Engineer: A tyrosine at the end of a helix marks this site on the target, an AraC family transcriptional regulator from Balneola sp.

Target sequence: MHKIENAVDILGEHITRVTTVAEWAELMGYSSADYFSKKVKTHYGCSPKEIYIQQKIKKIKECLRTSPDDIYYCIARELGFANDTALYKFVNRHTGMCIGSLKRESEKGV

Starting nanobody, numbered sequentially: DVQLVESGGGLVQPGGSLRLSCAASESIFSFYILAWYRQGPGEQRELVAVISSNGNTKYADSVKGRFTISRDNAKNMVYLLMSNLRPEDTAVYYCNRLGLSPWGQGTQVTVSS

Predicted structure:
């Protein structure tokens, strides 16, 4: 069982495959997703969903920045989205940006 | 990605105060969950304070009542106001997006009589 202070790092290492809090909890060695969620909230002060979304957006930006082409369908599939439309909706919902604007934003960090 | 840049550290006497600053230039700054971490000599980096995108805060027990995290989304700034400082608060302080790489250089806080 991993220490709760390592939960965010471990999620980040597996962000392409973890899609639920229960999967994250299992990865951390917890048998109860509810107990894990309480531990996360107690330690970080925010819900597991909030943390998951932030980690996913970080990974999306990384994939967008390093891609030479607009390969959004491939990025969507690699990150566990059903298709590129699902990826677009996720990005818009959680950043207020379209995917093209987020890509430009990710490239400015060079 | 644009780095988060820490500043405001220094040498202070026990019981003193400091305000740390963290600056970013990303347009989605207001989305971020932001945190201050610290690492004392020979110690592991530890979470000190968290501020959510909605402004909700959480503190480590060791700093509750003495430290205040805040954010100014219009200026893309996060702050850590440290009051009633103790020698055990001596550390390099890091501003971070809740454990995501990369880490900044940090800002040194030294509390010494």
């Amino acid at each position: 069982m991993h220490k709760i202070e390592n939960a965010v790092d471990i999620l980040g290492e597996h962000i392409t495959r973890v899609t639920t809090v229960a999967e994250w909890a299992e990865l951390m060695g917890y048998s109860s997703a509810d107990y894990f969620s309480k531990k996360v909230k107690t330690h970080y002060g925010c819900s597991p969903k909030e943390i998951y979304i932030q980690q996913k957006i970080k990974k999306i930006k990384e994939c967008l920045r390093t891609s030479p082409d607009d390969i959004y369908y491939c990025i969507a599939r690699e990150l566990g989205f059903a298709n590129d439309t699902a990826l677009y909706k996720f990005v818009n919902r959680h950043t207020g940006m379209c995917i093209g604007s987020l890509k430009r934003e990710s490239e400015k960090g060079v | 990605d644009v780095q988060l840049v820490e500043s405001g550290g220094g040498l202070v006497q026990p019981g003193g105060s400091l305000r740390l600053s963290c600056a970013a230039s990303e347009s989605i700054f207001s989305f971020y969950i932001l945190a201050w971490y610290r690492q004392g000599p020979g110690e592991q980096r530890e979470l000190v304070a968290v501020i959510s995108s909605n402004g909700n805060t959480k503190y480590a027990d060791s700093v509750k009542g003495r430290f205040t995290i805040s954010r100014d989304n219009a200026k893309n700034m996060v702050y850590l106001l440290m009051s009633n400082l103790r020698p055990e608060d001596t550390a390099v302080y890091y501003c971070n997006r809740l454990g995501l790489s990369p880490w900044g250089q940090g800002t040194q806080v030294t509390v010494s009589s």

Analyst: That is the target's Y44. All structures and outcomes here are computed, not measured, and real binding may differ.

Engineer: The binder's CDR2 residue K58 hydrogen-bonds to the target's T42 backbone and rests against its Y44 and G45. Would K58H be a predicted gain or loss?

Analyst: A gain, so K58H is carried forward. Histidine keeps the same contacts, and the small shifts elsewhere don't clearly explain the improvement.

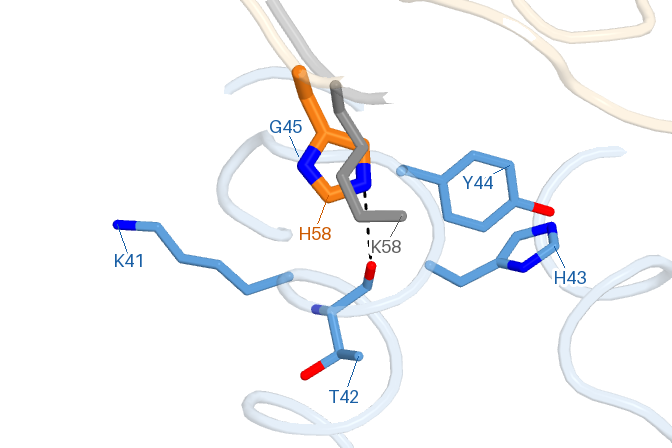
K58H beside target K41 to G45, with the old side chain gray, the new one orange and target residues blue. Dashes in these pictures mark polar contacts in a single prediction; the text follows the consensus of the predictions, so the two can differ.

Engineer: In CDR1, E26 forms a salt bridge with the target's K61 and lies against its E105. Tag the E26Y prediction: better, worse or tie.

Analyst: Worse. The model finds no reliable placement for this variant. Tyrosine cannot pair charges with K61, which probably outweighs removing an acid beside E105.

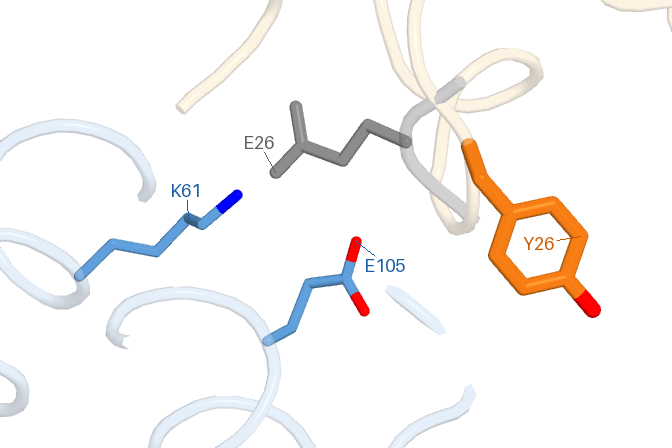
E26Y with target K61 and E105.

Engineer: G99, in CDR3, only grazes the target's D9. True or false: G99A is predicted to weaken binding.

Analyst: False; it barely shifts, and glycine stays. Alanine also just grazes D9, so a methyl group seems tolerated but adds little.

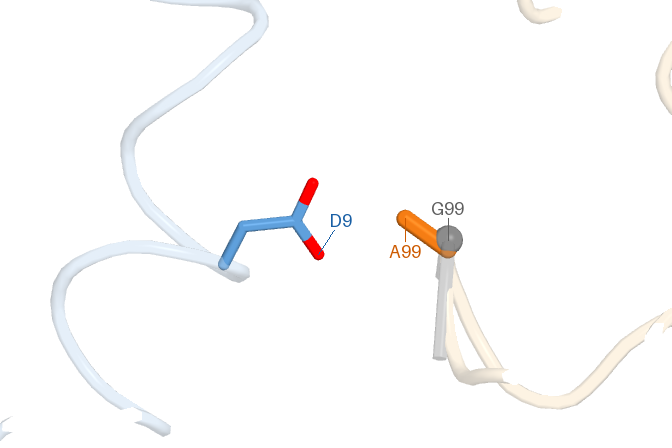
G99A with target D9.

Engineer: CDR1's Y32 hydrogen-bonds to the target's K61. If we swap in Y32M, does the modelled hold change?

Analyst: Yes, it loosens. Methionine merely brushes the target's Q54, and losing the tyrosine's hydrogen bond is the likely cost.

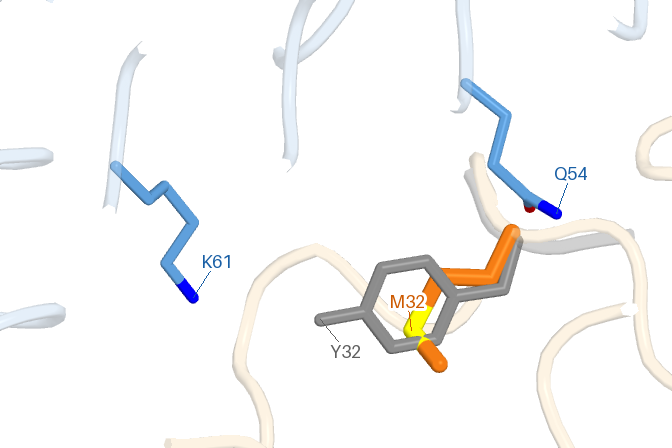
Y32M with target Q54 and K61.

Engineer: Back to the binder's G99, at the edge of the target's D9. Is G99Y predicted to improve on the best design so far?

Analyst: No, it is a large step backward, with no dependable docking. Since alanine is tolerated, the ring may simply be too bulky.

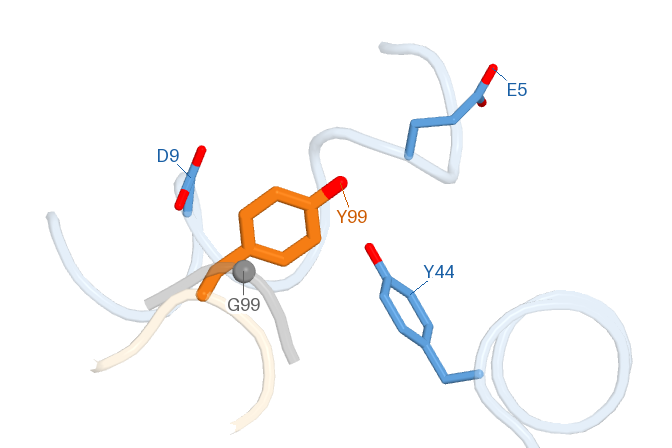
G99Y with target E5, D9 and Y44.

Engineer: F31, in CDR1, lies against the target's H94 and T95. Your verdict on F31N: tighter, looser or the same?

Analyst: Much looser in the prediction, and the binder's position becomes uncertain. A small polar amide probably cannot cover the surface that the ring does.

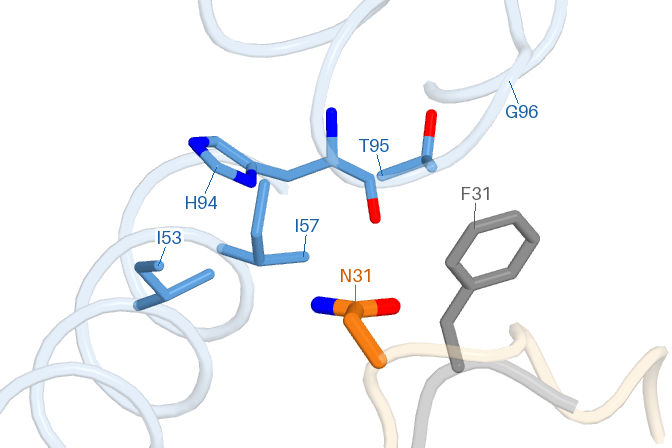
F31N with target I53, I57, H94, T95 and G96.

Engineer: CDR1's I33 nestles among the target's C46, E50, I51 and Q54, with a backbone hydrogen bond to Q54. Is I33H a predicted gain or loss?

Analyst: A large loss, leaving no trustworthy arrangement. A flat, polar ring likely fits poorly where a branched hydrocarbon sits snugly.

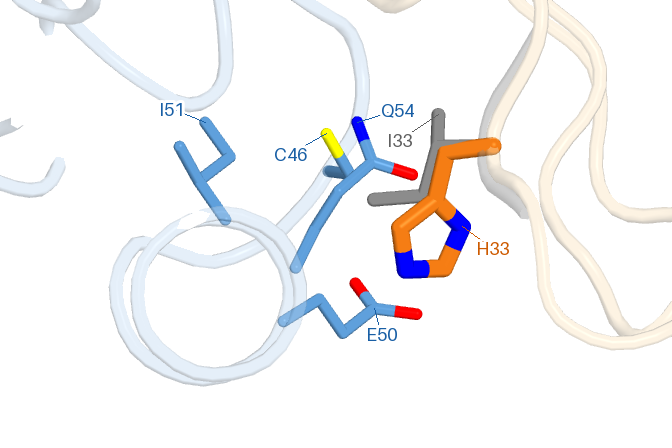
I33H overlaid on the earlier pose, with target C46, E50, I51 and Q54.

Engineer: S27, also in CDR1, hydrogen-bonds to the target's E105 through both backbone and side chain. Is S27F computed as better, worse or a tie?

Analyst: A tie, so serine stays. Phenylalanine keeps the backbone bond, which suggests the hydroxyl is dispensable.

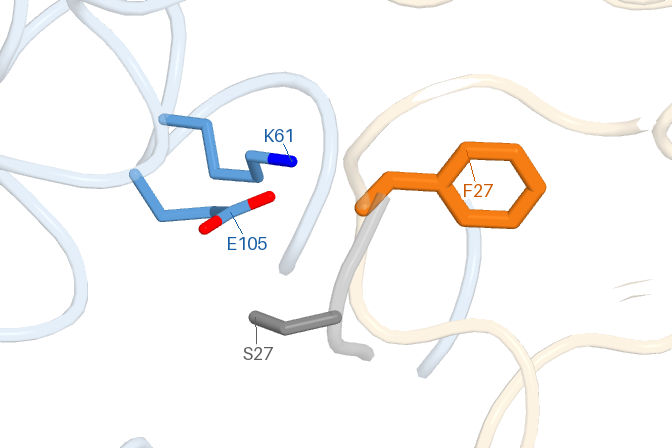
S27F with target K61 and E105, the old binder overlaid on the new pose.

Engineer: V50, in CDR2, makes only faint contact with the target's Y44. True or false: V50L weakens predicted binding.

Analyst: True, and by a lot; the model no longer settles on a complex. So faint a contact doesn't explain that, though the longer leucine might crowd the interface.

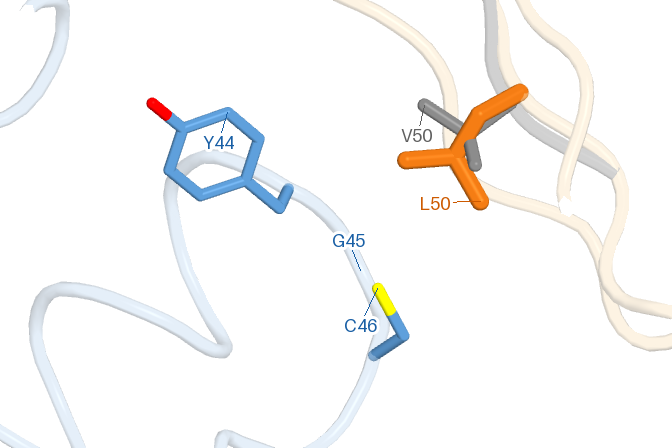
V50L overlaid on the earlier pose, with target Y44, G45 and C46.

Engineer: Take the binder's I33 again, against the target's C46, E50, I51 and Q54. With I33D, does the modelled hold differ?

Analyst: Yes, it falls sharply, with no credible placement. Aspartate would bring a negative charge near E50. Given the histidine result too, this spot appears to need a nonpolar side chain.

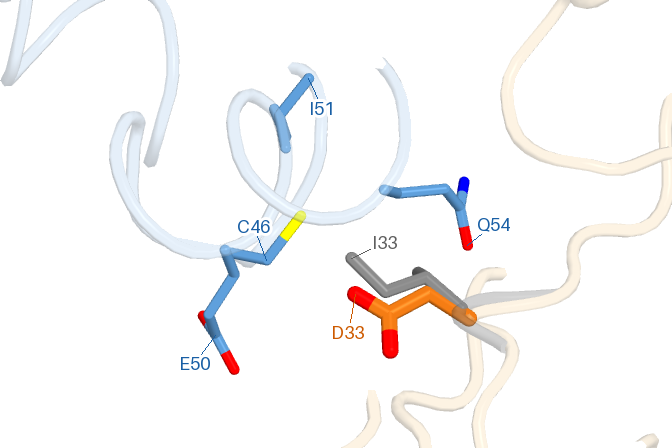
I33D overlaid on the earlier pose, with target C46, E50, I51 and Q54.

Engineer: The binder's H58 bonds to the target's T42 backbone and leans on its Y44 and G45. Is H58Q a predicted improvement?

Analyst: No, a major setback, and the docking is unreliable. Glutamine can donate hydrogen bonds, as lysine and histidine can, so that ability alone seems insufficient. Shape or charge may matter too.

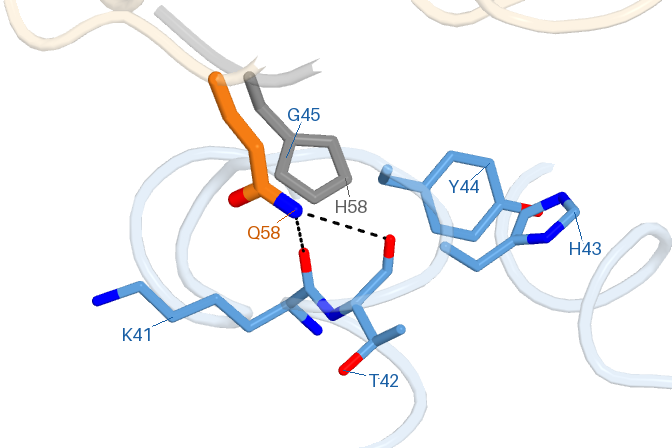
H58Q with target K41 to G45.

Engineer: The binder's G99 still scarcely meets the target's D9. Does G99D give tighter, looser or the same predicted binding?

Analyst: Tighter, and G99D joins K58H. Aspartate lightly touches the target's E5, V8, D9 and Y44, while the binder's L100 slips off V8. These contacts don't account for the gain, especially with two acids nearby.

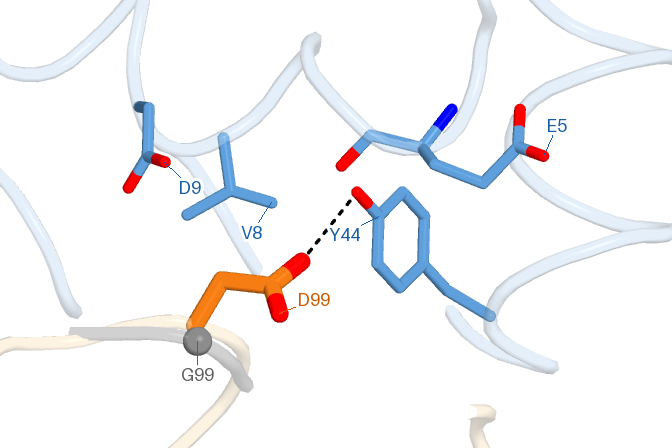
G99D with target E5, V8, D9 and Y44.

Engineer: L98, in CDR3, sits against the target's I51 and Y44. Would L98N be a gain or a loss in the model?

Analyst: A heavy loss, with no convincing bound structure. Asparagine is close to leucine in size but polar, so it probably suits this hydrophobic patch poorly.

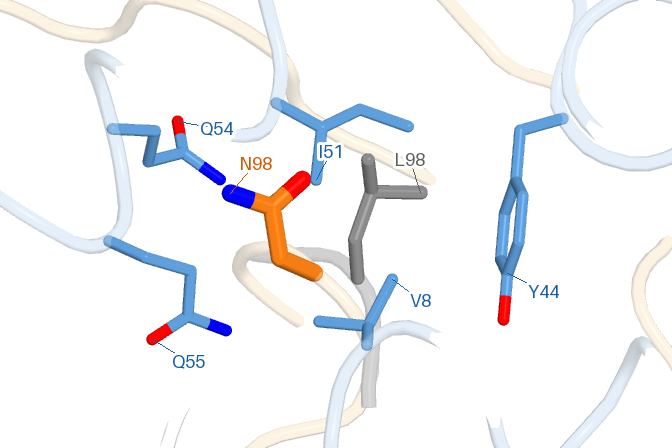
L98N overlaid on the earlier pose, with target V8, Y44, I51, Q54 and Q55.

Engineer: CDR2's S52 hardly reaches the target's E50. How do you tag the S52R prediction: better, worse or tie?

Analyst: Better, and S52R is kept as well. Arginine lies along the target's C46 and forms a salt bridge with E50, so its reach and charge likely help. The binder's D1 also pairs with the target's K61, and its D99 settles against the target's Q54 and Q55.

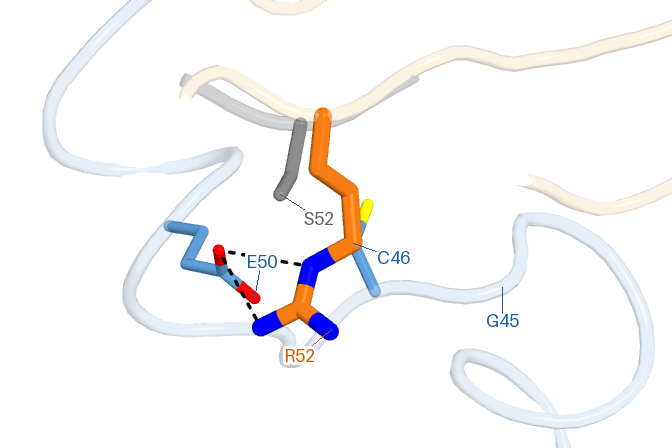
S52R with target G45, C46 and E50.

Engineer: CDR3's L100 contacts the target's V8, and its backbone bonds to the target's K58. True or false: L100S weakens predicted binding.

Analyst: False; it is about level, and leucine stays. Serine instead bonds to the target's D9 through backbone and side chain, perhaps an even trade for the old contacts.

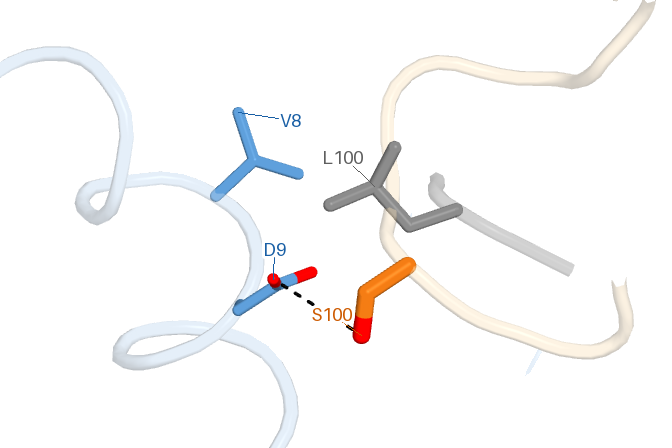
L100S with target V8 and D9.

Engineer: The binder's F31 now rests on the target's I53, Q54, I57 and H94. If we swap in F31Y, is the modelled hold any different?

Analyst: Not really, so phenylalanine stays. Tyrosine shifts onto the target's H94, T95 and G96, and a few contacts elsewhere drop out. Set against the asparagine result, this suggests that either aromatic ring serves.

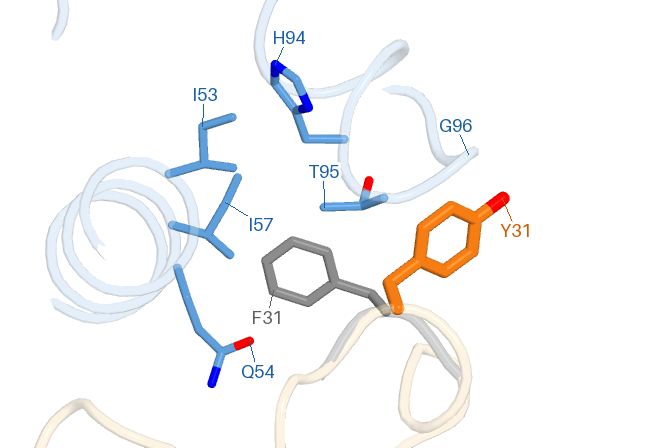
F31Y with target I53, Q54, I57, H94, T95 and G96.

Engineer: Which design comes out best overall?

Analyst: The one with the replacements K58H, G99D and S52R. It is predicted to bind far better than the start, though confidence in its interface is only moderate.

Final sequence: DVQLVESGGGLVQPGGSLRLSCAASESIFSFYILAWYRQGPGEQRELVAVIRSNGNTHYADSVKGRFTISRDNAKNMVYLLMSNLRPEDTAVYYCNRLDLSPWGQGTQVTVSS

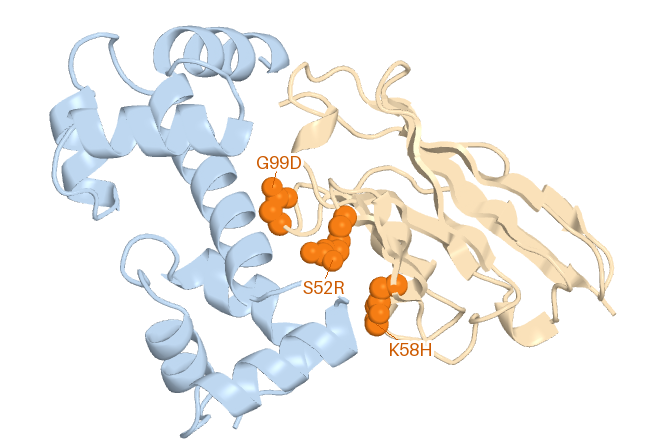
The final complex, with the target pale blue, the binder pale orange and the changed side chains as orange spheres.

Engineer: So what does this target want from a binder?

Analyst: The predictions favor a nonpolar center: the binder's I33 against the target's C46 and E50, L98 against the target's Y44 and I51, and an aromatic ring at 31 near the target's H94. Around it, they favor the binder's E26 and Y32 for the target's K61, R52 for the target's E50, and H58 for the target's T42 to G45 stretch. Aspartate does best of those tried at binder position 99, while 27 and 100 each tolerate a very different side chain. On the binder, the predictions argue against the polar replacements N31, H33, D33 and N98, the bulkier L50 and Y99, glutamine at 58, and giving up either bond to the target's K61 from 26 or 32.